Sequence edits in a nanobody designed against an Ivy family c-type lysozyme inhibitor

The target was an Ivy family c-type lysozyme inhibitor from Enterobacteriaceae.

Target sequence: KEYLVGNLCKPHDCGNNFLIVAFSADKSQAWGVRVEVGDRPEAVDHPKKYAKYQWLGKPDEDMKALLKQQFENNPDWK

Starting nanobody, numbered sequentially along the chain: QVQLVESGGGLVQAEGSLRLSCLVSGDVSIDETMGWYRQAPGKQREFVARISGGGGTEYADSVRGRFTISKDNSKKTLYLQMGSLQPEDTAVYYCRLNAFPPYWGQGTQVTVSS

Predicted starting complex, target first:
């Protein structure tokens, strides 16, 4: 299955405040996850611990995995 | 291709001073939060100082009053002025840019002799 995937972030807070969006190939459906990492120095080495997730468009488990892959590629995401 | 390159480390006696630089190259804005982190052998990496896109600064308690973080947007360079250095400040110092994805430098060694 093919999806159109993109990201956005909050200027001046991009690493702590970003949105991953996926669209179906025909653009009839969209899913997303907004990620906010607590603004604290400790979160740099442990962003998972301080992250809040807001799932958009009711993604199923496969779509959640696709969306998470876009930021979990970061080795620091632990 | 984005790179962060630290420089200015070295060997210095206790109570001495050093100025670290972090040059950012590549197609990326340095208006995001940047910071300095350090790691001594056998210890976890720890926060030293950060400067937000808005200019606000924050320091670890252990360096407050002795270290000053600053940024020169025209040179795309982050600085750490370190004063009153102590042996406990010995570590590899890393520069970080909190973009998406985030970027790290390779580190520069600071060694403070007693």
């Amino acid at each position: 299955k093919e999806y159109l995937v993109g990201n956005l972030c909050k200027p001046h807070d991009c690493g702590n405040n970003f949105l991953i969006v996926a669209f179906s190939a025909d653009k009839s459906q969209a899913w997303g996850v907004r990620v906010e990492v607590g603004d604290r120095p400790e979160a740099v080495d442990h962003p998972k611990k301080y992250a809040k997730y807001q799932w958009l468009g009711k993604p199923d488990e496969d779509m959640k995995a696709l969306l998470k892959q876009q930021f979990e590629n970061n080795p620091d995401w632990k | 291709q984005v790179q962060l390159v630290e420089s200015g480390g070295g060997l210095v006696q206790a109570e001495g001073s050093l100025r670290l630089s972090c040059l950012v190259s590549g197609d990326v804005s340095i208006d995001e939060t940047m910071g300095w982190y350090r790691q001594a052998p056998g210890k976890q990496r720890e926060f030293v100082a950060r400067i937000s896109g808005g200019g606000g600064t924050e320091y670890a308690d252990s360096v407050r009053g002795r270290f000053t973080i600053s940024k020169d947007n025209s040179k795309k360079t982050l600085y750490l002025q370190m004063g009153s250095l102590q042996p406990e400040d010995t570590a590899v110092y890393y520069c970080r840019l909190n973009a998406f994805p985030p970027y790290w430098g390779q580190g520069t060694q600071v060694t403070v002799s007693s």

All structures were computed rather than measured, so every effect on binding is a prediction.

The first mutant tested G54->N + P102->G on the target: a probable improvement. Binder position 54, in CDR2, made no lasting contact as either residue. In CDR3, P102 had grazed target N74, and G102 grazed both N74 and D76. Elsewhere, binder Y37 gained a backbone hydrogen bond and packing with target P41, and binder R96 formed a salt bridge with target D76, while binder N98 stopped resting against target G15. Replacing rigid proline with glycine may have let the loop settle differently, although neither edit was tested alone. Both were carried into the parent sequence.

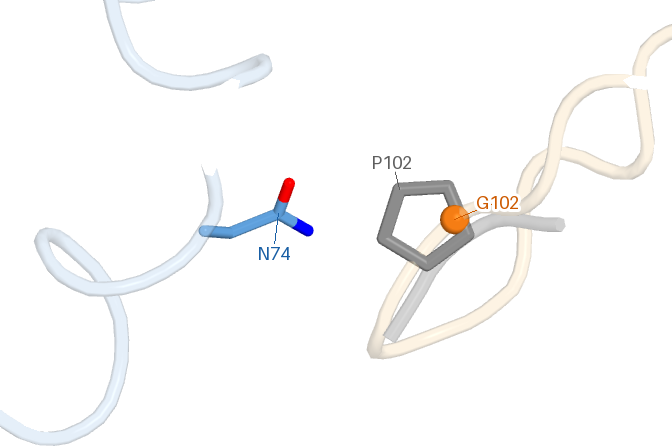
P102->G beside target N74, with the old side chain in gray, the new one in orange and target residues in blue. These views use one predicted model apiece and draw its polar contacts as dashes; only those that persist from model to model count as bonds in the text.

The A99->V + F100->D variant's predicted engagement with the target faded sharply, and the parent sequence was kept. In the parent's CDR3, A99 lightly touched target C14 and G15, while F100 lay against target N7, C14, F18, I20 and F71. The mutant could not be placed reliably, so its contacts were unknown. A charged aspartate would be costly to bury among those mostly nonpolar residues, but the bulkier valine may also have contributed.

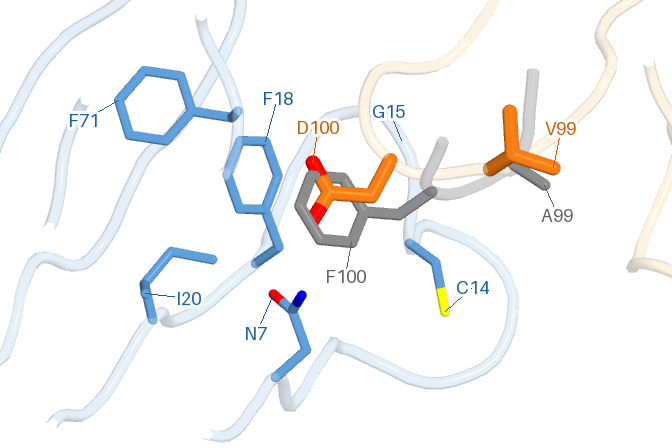
A99->V + F100->D with target N7, C14, G15, F18, I20 and F71.

In the F100->M variant, predicted recognition of the target was much poorer. No dependable binding arrangement emerged to replace the one in which the phenyl ring met target N7, C14, F18, I20 and F71. Methionine is hydrophobic and similar in size, but it is flexible and has no flat face. This single edit therefore suggested that the pocket required a particular shape as well as nonpolar character. F100 was retained.

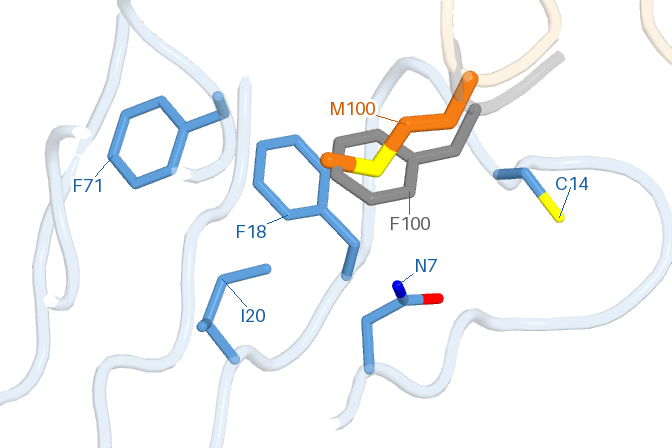
F100->M with target N7, C14, F18, I20 and F71.

S52->K was predicted to strengthen binding to the target. The short CDR2 serine had made no persistent contact, whereas the lysine reached target D39 and formed a salt bridge. That loop aspartate already paired with binder R50, so the gain plausibly came from bringing another positive charge to it without giving up an existing contact. K52 joined N54 and G102 in the parent sequence.

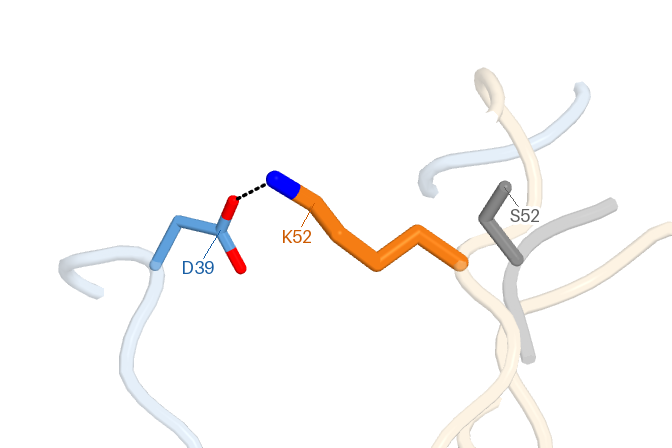
S52->K with target D39.

When F100->I + P101->I was assessed, the modelled binder fell far short of the parent sequence and was set aside. Binder I100 still met target N7, C14 and F18 and added C9, but lost I20 and F71. Binder I101 pressed against target N74, which the proline had only brushed. The backbone hydrogen bond between binder N98 and target G15 also disappeared. A short, branched side chain probably filled the pocket incompletely, and removing the proline may have altered the path of CDR3.

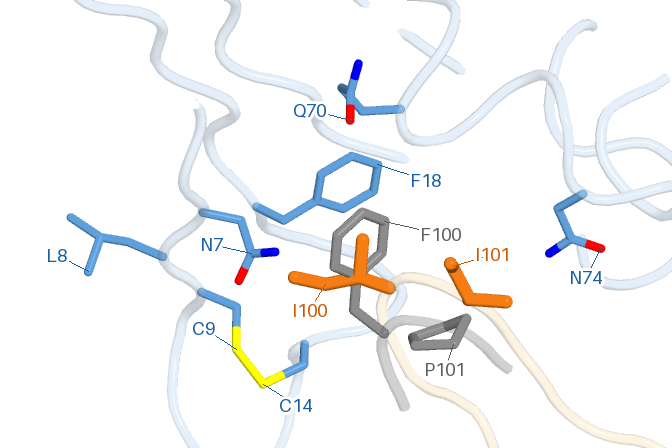
F100->I + P101->I with target N7, L8, C9, C14, F18, Q70 and N74.

The next mutant tested E32->I on the target: a probable large impairment. In CDR1, E32 had hydrogen-bonded to the backbone of target H12, D13 and C14 while lying against H12 and C14. Isoleucine kept only the packing with H12, and a new hydrogen bond from binder D31 to H12 did not make up the difference. A carboxylate can accept hydrogen bonds from successive backbone NH groups, which a hydrocarbon cannot, and this likely accounted for the loss. E32 stayed.

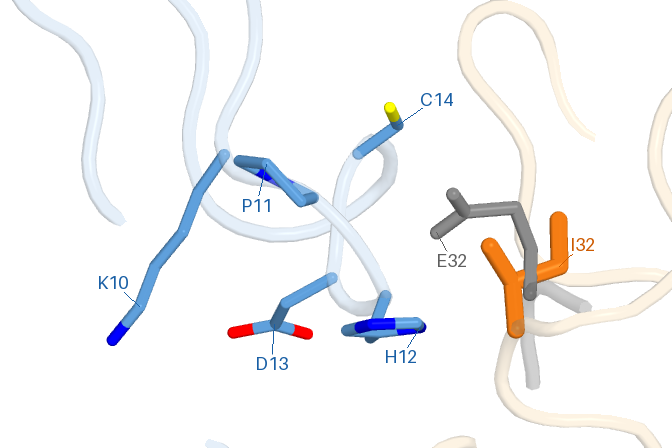
E32->I with target K10, P11, H12, D13 and C14.

The D31->E + R50->K variant's engagement with the target likely fell steeply, and neither edit was adopted. Binder D31 in CDR1 had contacted target H12 through packing and a backbone hydrogen bond. Binder R50 in CDR2 had paired with target D39 and rested on P41. The mutant yielded no trustworthy complex, even though both charges were preserved. Side-chain length or the broad guanidinium group of arginine may have mattered, but the two effects could not be separated.

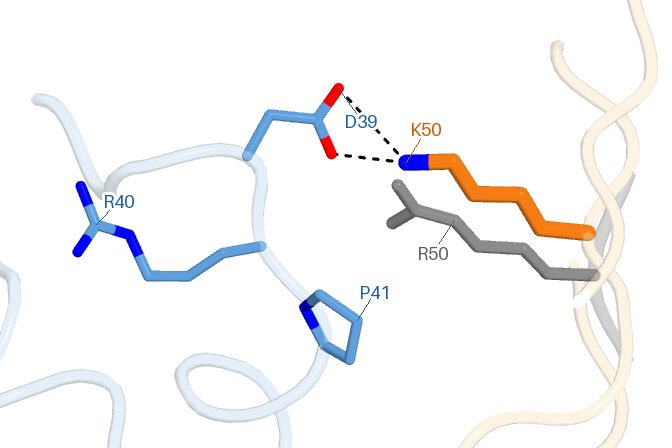
R50->K with target D39, R40 and P41.

In the K52->T + A99->G variant, modelled recognition of the target was far poorer, leaving the parent sequence unchanged. The position of this binder on the target was uncertain. Threonine lacked the charge and reach behind the salt bridge from K52 to target D39, while glycine removed the methyl group of A99, a residue that had skimmed target C14 and G15. Since earlier designs had docked with serine at 52, added CDR3 flexibility may have played a part.

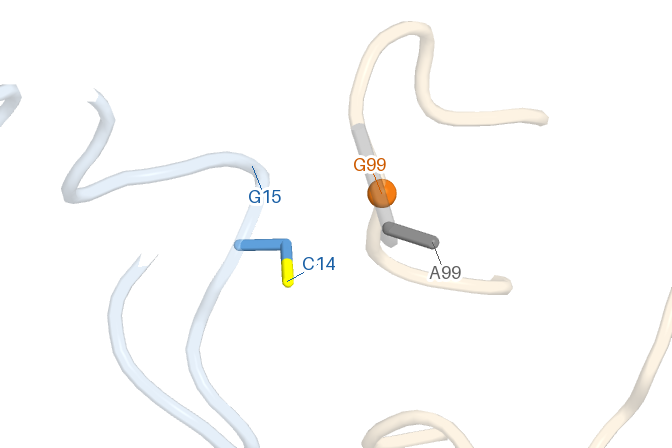
A99->G with target C14 and G15.

E32->Y + G102->F was predicted to weaken binding to the target greatly and was not carried forward. No credible docked arrangement was obtained. Tyrosine removed the carboxylate that had held the backbone of target H12, D13 and C14, and phenylalanine added bulk where glycine had only just reached target N74 and D76. The result agreed with that of E32->I, although crowding at binder position 102 could also have been responsible.

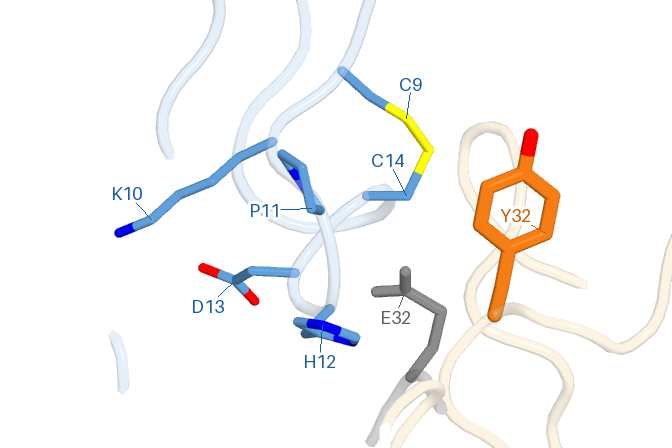
E32->Y with the target segment from C9 to C14.

On assessment of R50->Y + F100->L, the binder was predicted to underperform the parent sequence by a wide margin. Binder Y50 stayed against target P41 but replaced the salt bridge to D39 with a hydrogen bond. Binder L100 reached only target C14 and F18, giving up N7, I20 and F71, and binder Y37 lost its hydrogen bond and packing with P41. Weaker charge pairing and an underfilled pocket were both plausible causes. Neither edit was kept.

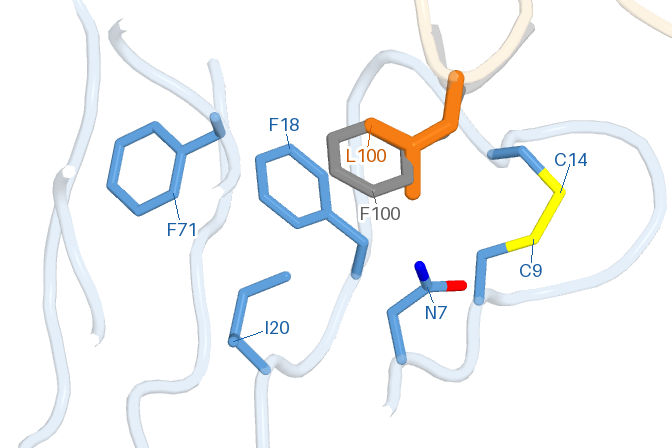
F100->L with target N7, C9, C14, F18, I20 and F71.

A further mutant tested E32->A on the target: a probable severe impairment. Alanine made only glancing contact with target H12, and the glutamate's hydrogen bonds to the H12 to C14 backbone were gone. Binder D31 exchanged its backbone hydrogen bond to H12 for a different one, and binder R50 gained contact with target R40. Because small alanine, like isoleucine, fared badly, the missing polar group was a likelier explanation than crowding. The glutamate was retained.

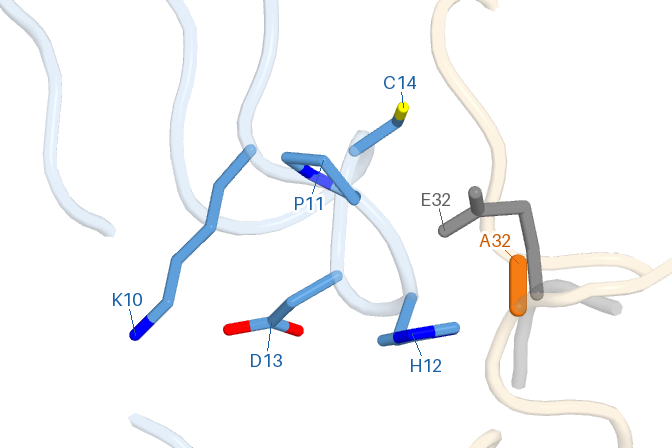
E32->A with target K10, P11, H12, D13 and C14.

The F100->Y variant's engagement with the target likely remained steady. Tyrosine lay against the same target residues as phenylalanine, namely N7, C14, F18, I20 and F71, and its hydroxyl added no hydrogen bond. Taken with the methionine result, this suggested that the flat aromatic ring was the feature the pocket recognized. With no clear gain, the parent sequence kept F100.

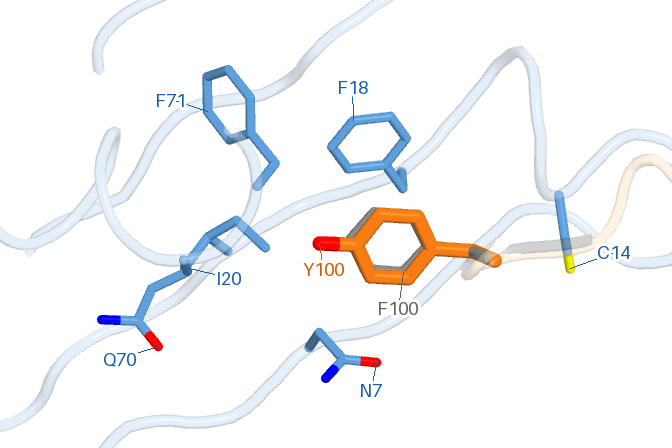
F100->Y with target N7, C14, F18, I20, Q70 and F71.

In the D31->I + F100->T variant, computed recognition of the target was much worse, and the mutant was dropped. Binder I31 still leaned on target H12 but lost the backbone hydrogen bond, while binder G53 gained one to that histidine. Binder T100 hydrogen-bonded to the backbone of target C14, yet of the ring's former packing partners it kept only F18. The new polar contacts apparently could not offset a largely vacated pocket, although the share due to I31 was unknown.

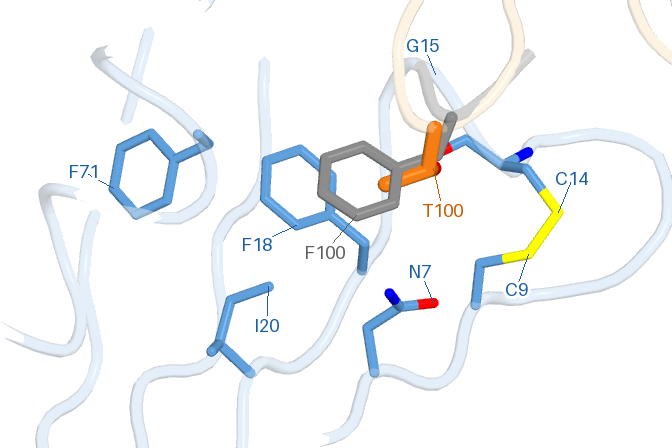
F100->T with target N7, C9, C14, G15, F18, I20 and F71.

R50->I + G53->N was expected to weaken binding to the target substantially, so the parent sequence stood. Binder I50 made no sustained contact, forfeiting both the salt bridge to target D39 and the packing with P41. Binder Y37 also stopped packing against P41. In CDR2, N53 sat more firmly against target H12 than glycine had. The loss of a long, cationic side chain offered the simplest explanation, but an effect of replacing the glycine was not excluded.

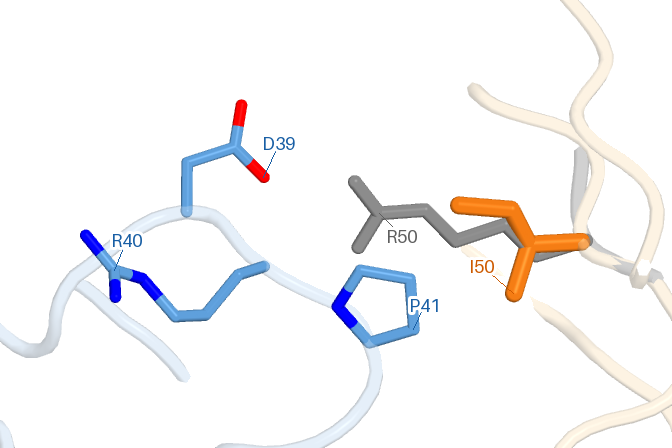
R50->I with target D39, R40 and P41.

When N98->D + A99->G was assessed, the modelled binder ranked well below the parent sequence and was discarded. Binder N98 had shared a backbone hydrogen bond with target G15, whereas D98 merely brushed target V44. G99 remained in light contact with target C14 and G15. Farther off, binder Y37 lost packing with target P41, binder F100 lost target C14, and binder W104 lost its hydrogen bond to target D76. These scattered changes suggested that CDR3 had shifted, whether through the new charge, the flexible glycine or both.

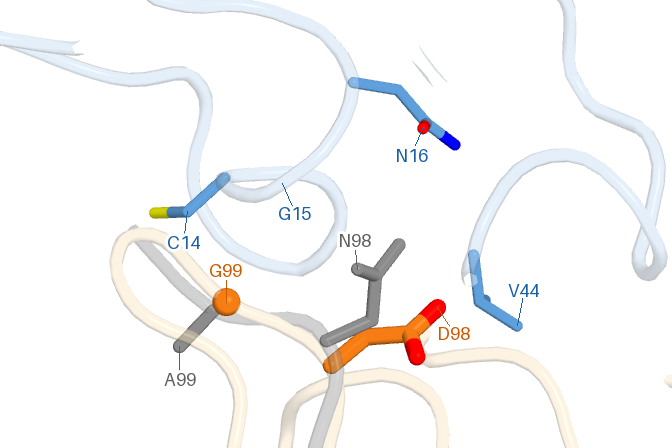
N98->D + A99->G with target C14, G15, N16 and V44.

Another mutant tested E32->Q + R50->Y on the target: a probable major impairment. Binder Q32 preserved packing with target H12 and C14, but hydrogen-bonded only to the C14 backbone, losing the bonds to H12 and D13. Binder Y50 rested on target P41 without engaging D39, and binder Y37 lost its hold on P41. Each edit removed a charge along with polar contacts, and either could have driven the decline. Neither was adopted.

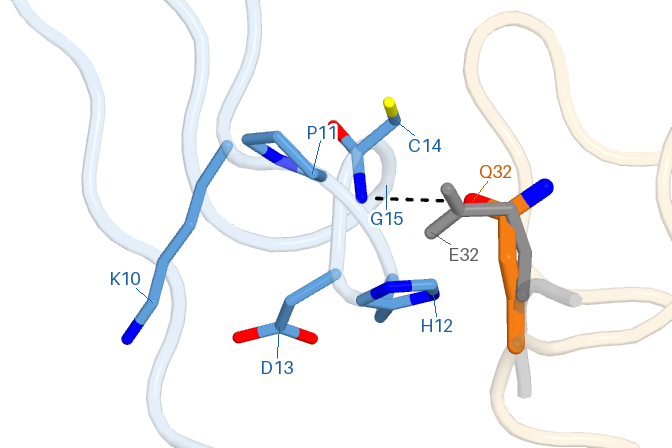
E32->Q with the target segment from K10 to G15.

The best design overall carried S52->K + G54->N + P102->G. It was predicted to bind far better than the starting nanobody, and its interface was modelled with confidence.

Final sequence: QVQLVESGGGLVQAEGSLRLSCLVSGDVSIDETMGWYRQAPGKQREFVARIKGNGGTEYADSVRGRFTISKDNSKKTLYLQMGSLQPEDTAVYYCRLNAFPGYWGQGTQVTVSS

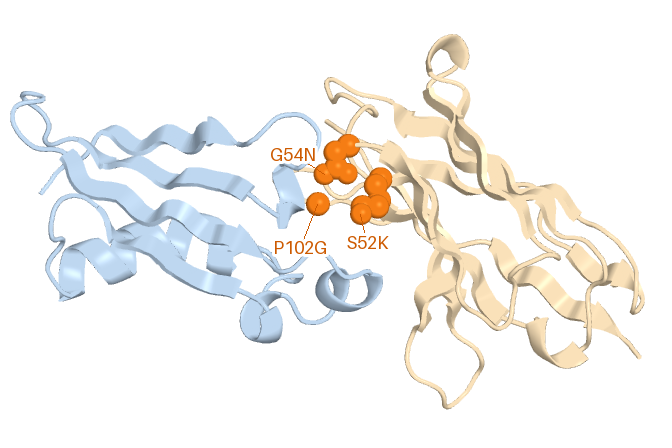
The whole final complex, with the target in pale blue, the binder in pale orange and side chains that differ from the start as orange spheres.

For this target, the predictions favored an aromatic ring at binder position 100, either phenylalanine or tyrosine, to fill the pocket formed by target N7, C14, F18, I20 and F71. They favored glutamate at 32 to hold the target backbone from H12 to C14, with binder D31 alongside H12. Target D39 was best served by long, positive side chains, arginine at 50 and lysine at 52, although R50 was only ever changed together with another residue. In CDR3, the preferred design kept N98 bonded to the backbone of target G15, alanine at 99 and glycine at 102, the last having arrived together with N54.

The remaining contacts came from binder residues that were never edited: Y37 and F47 against target P41, Y37, R96 and W104 against V44, R45 paired with D45, and R96 and W104 bonded to D76. The predictions argued against nonaromatic residues at 100 and uncharged residues at 32 and, less certainly because those edits came in pairs, against replacing R50 or A99.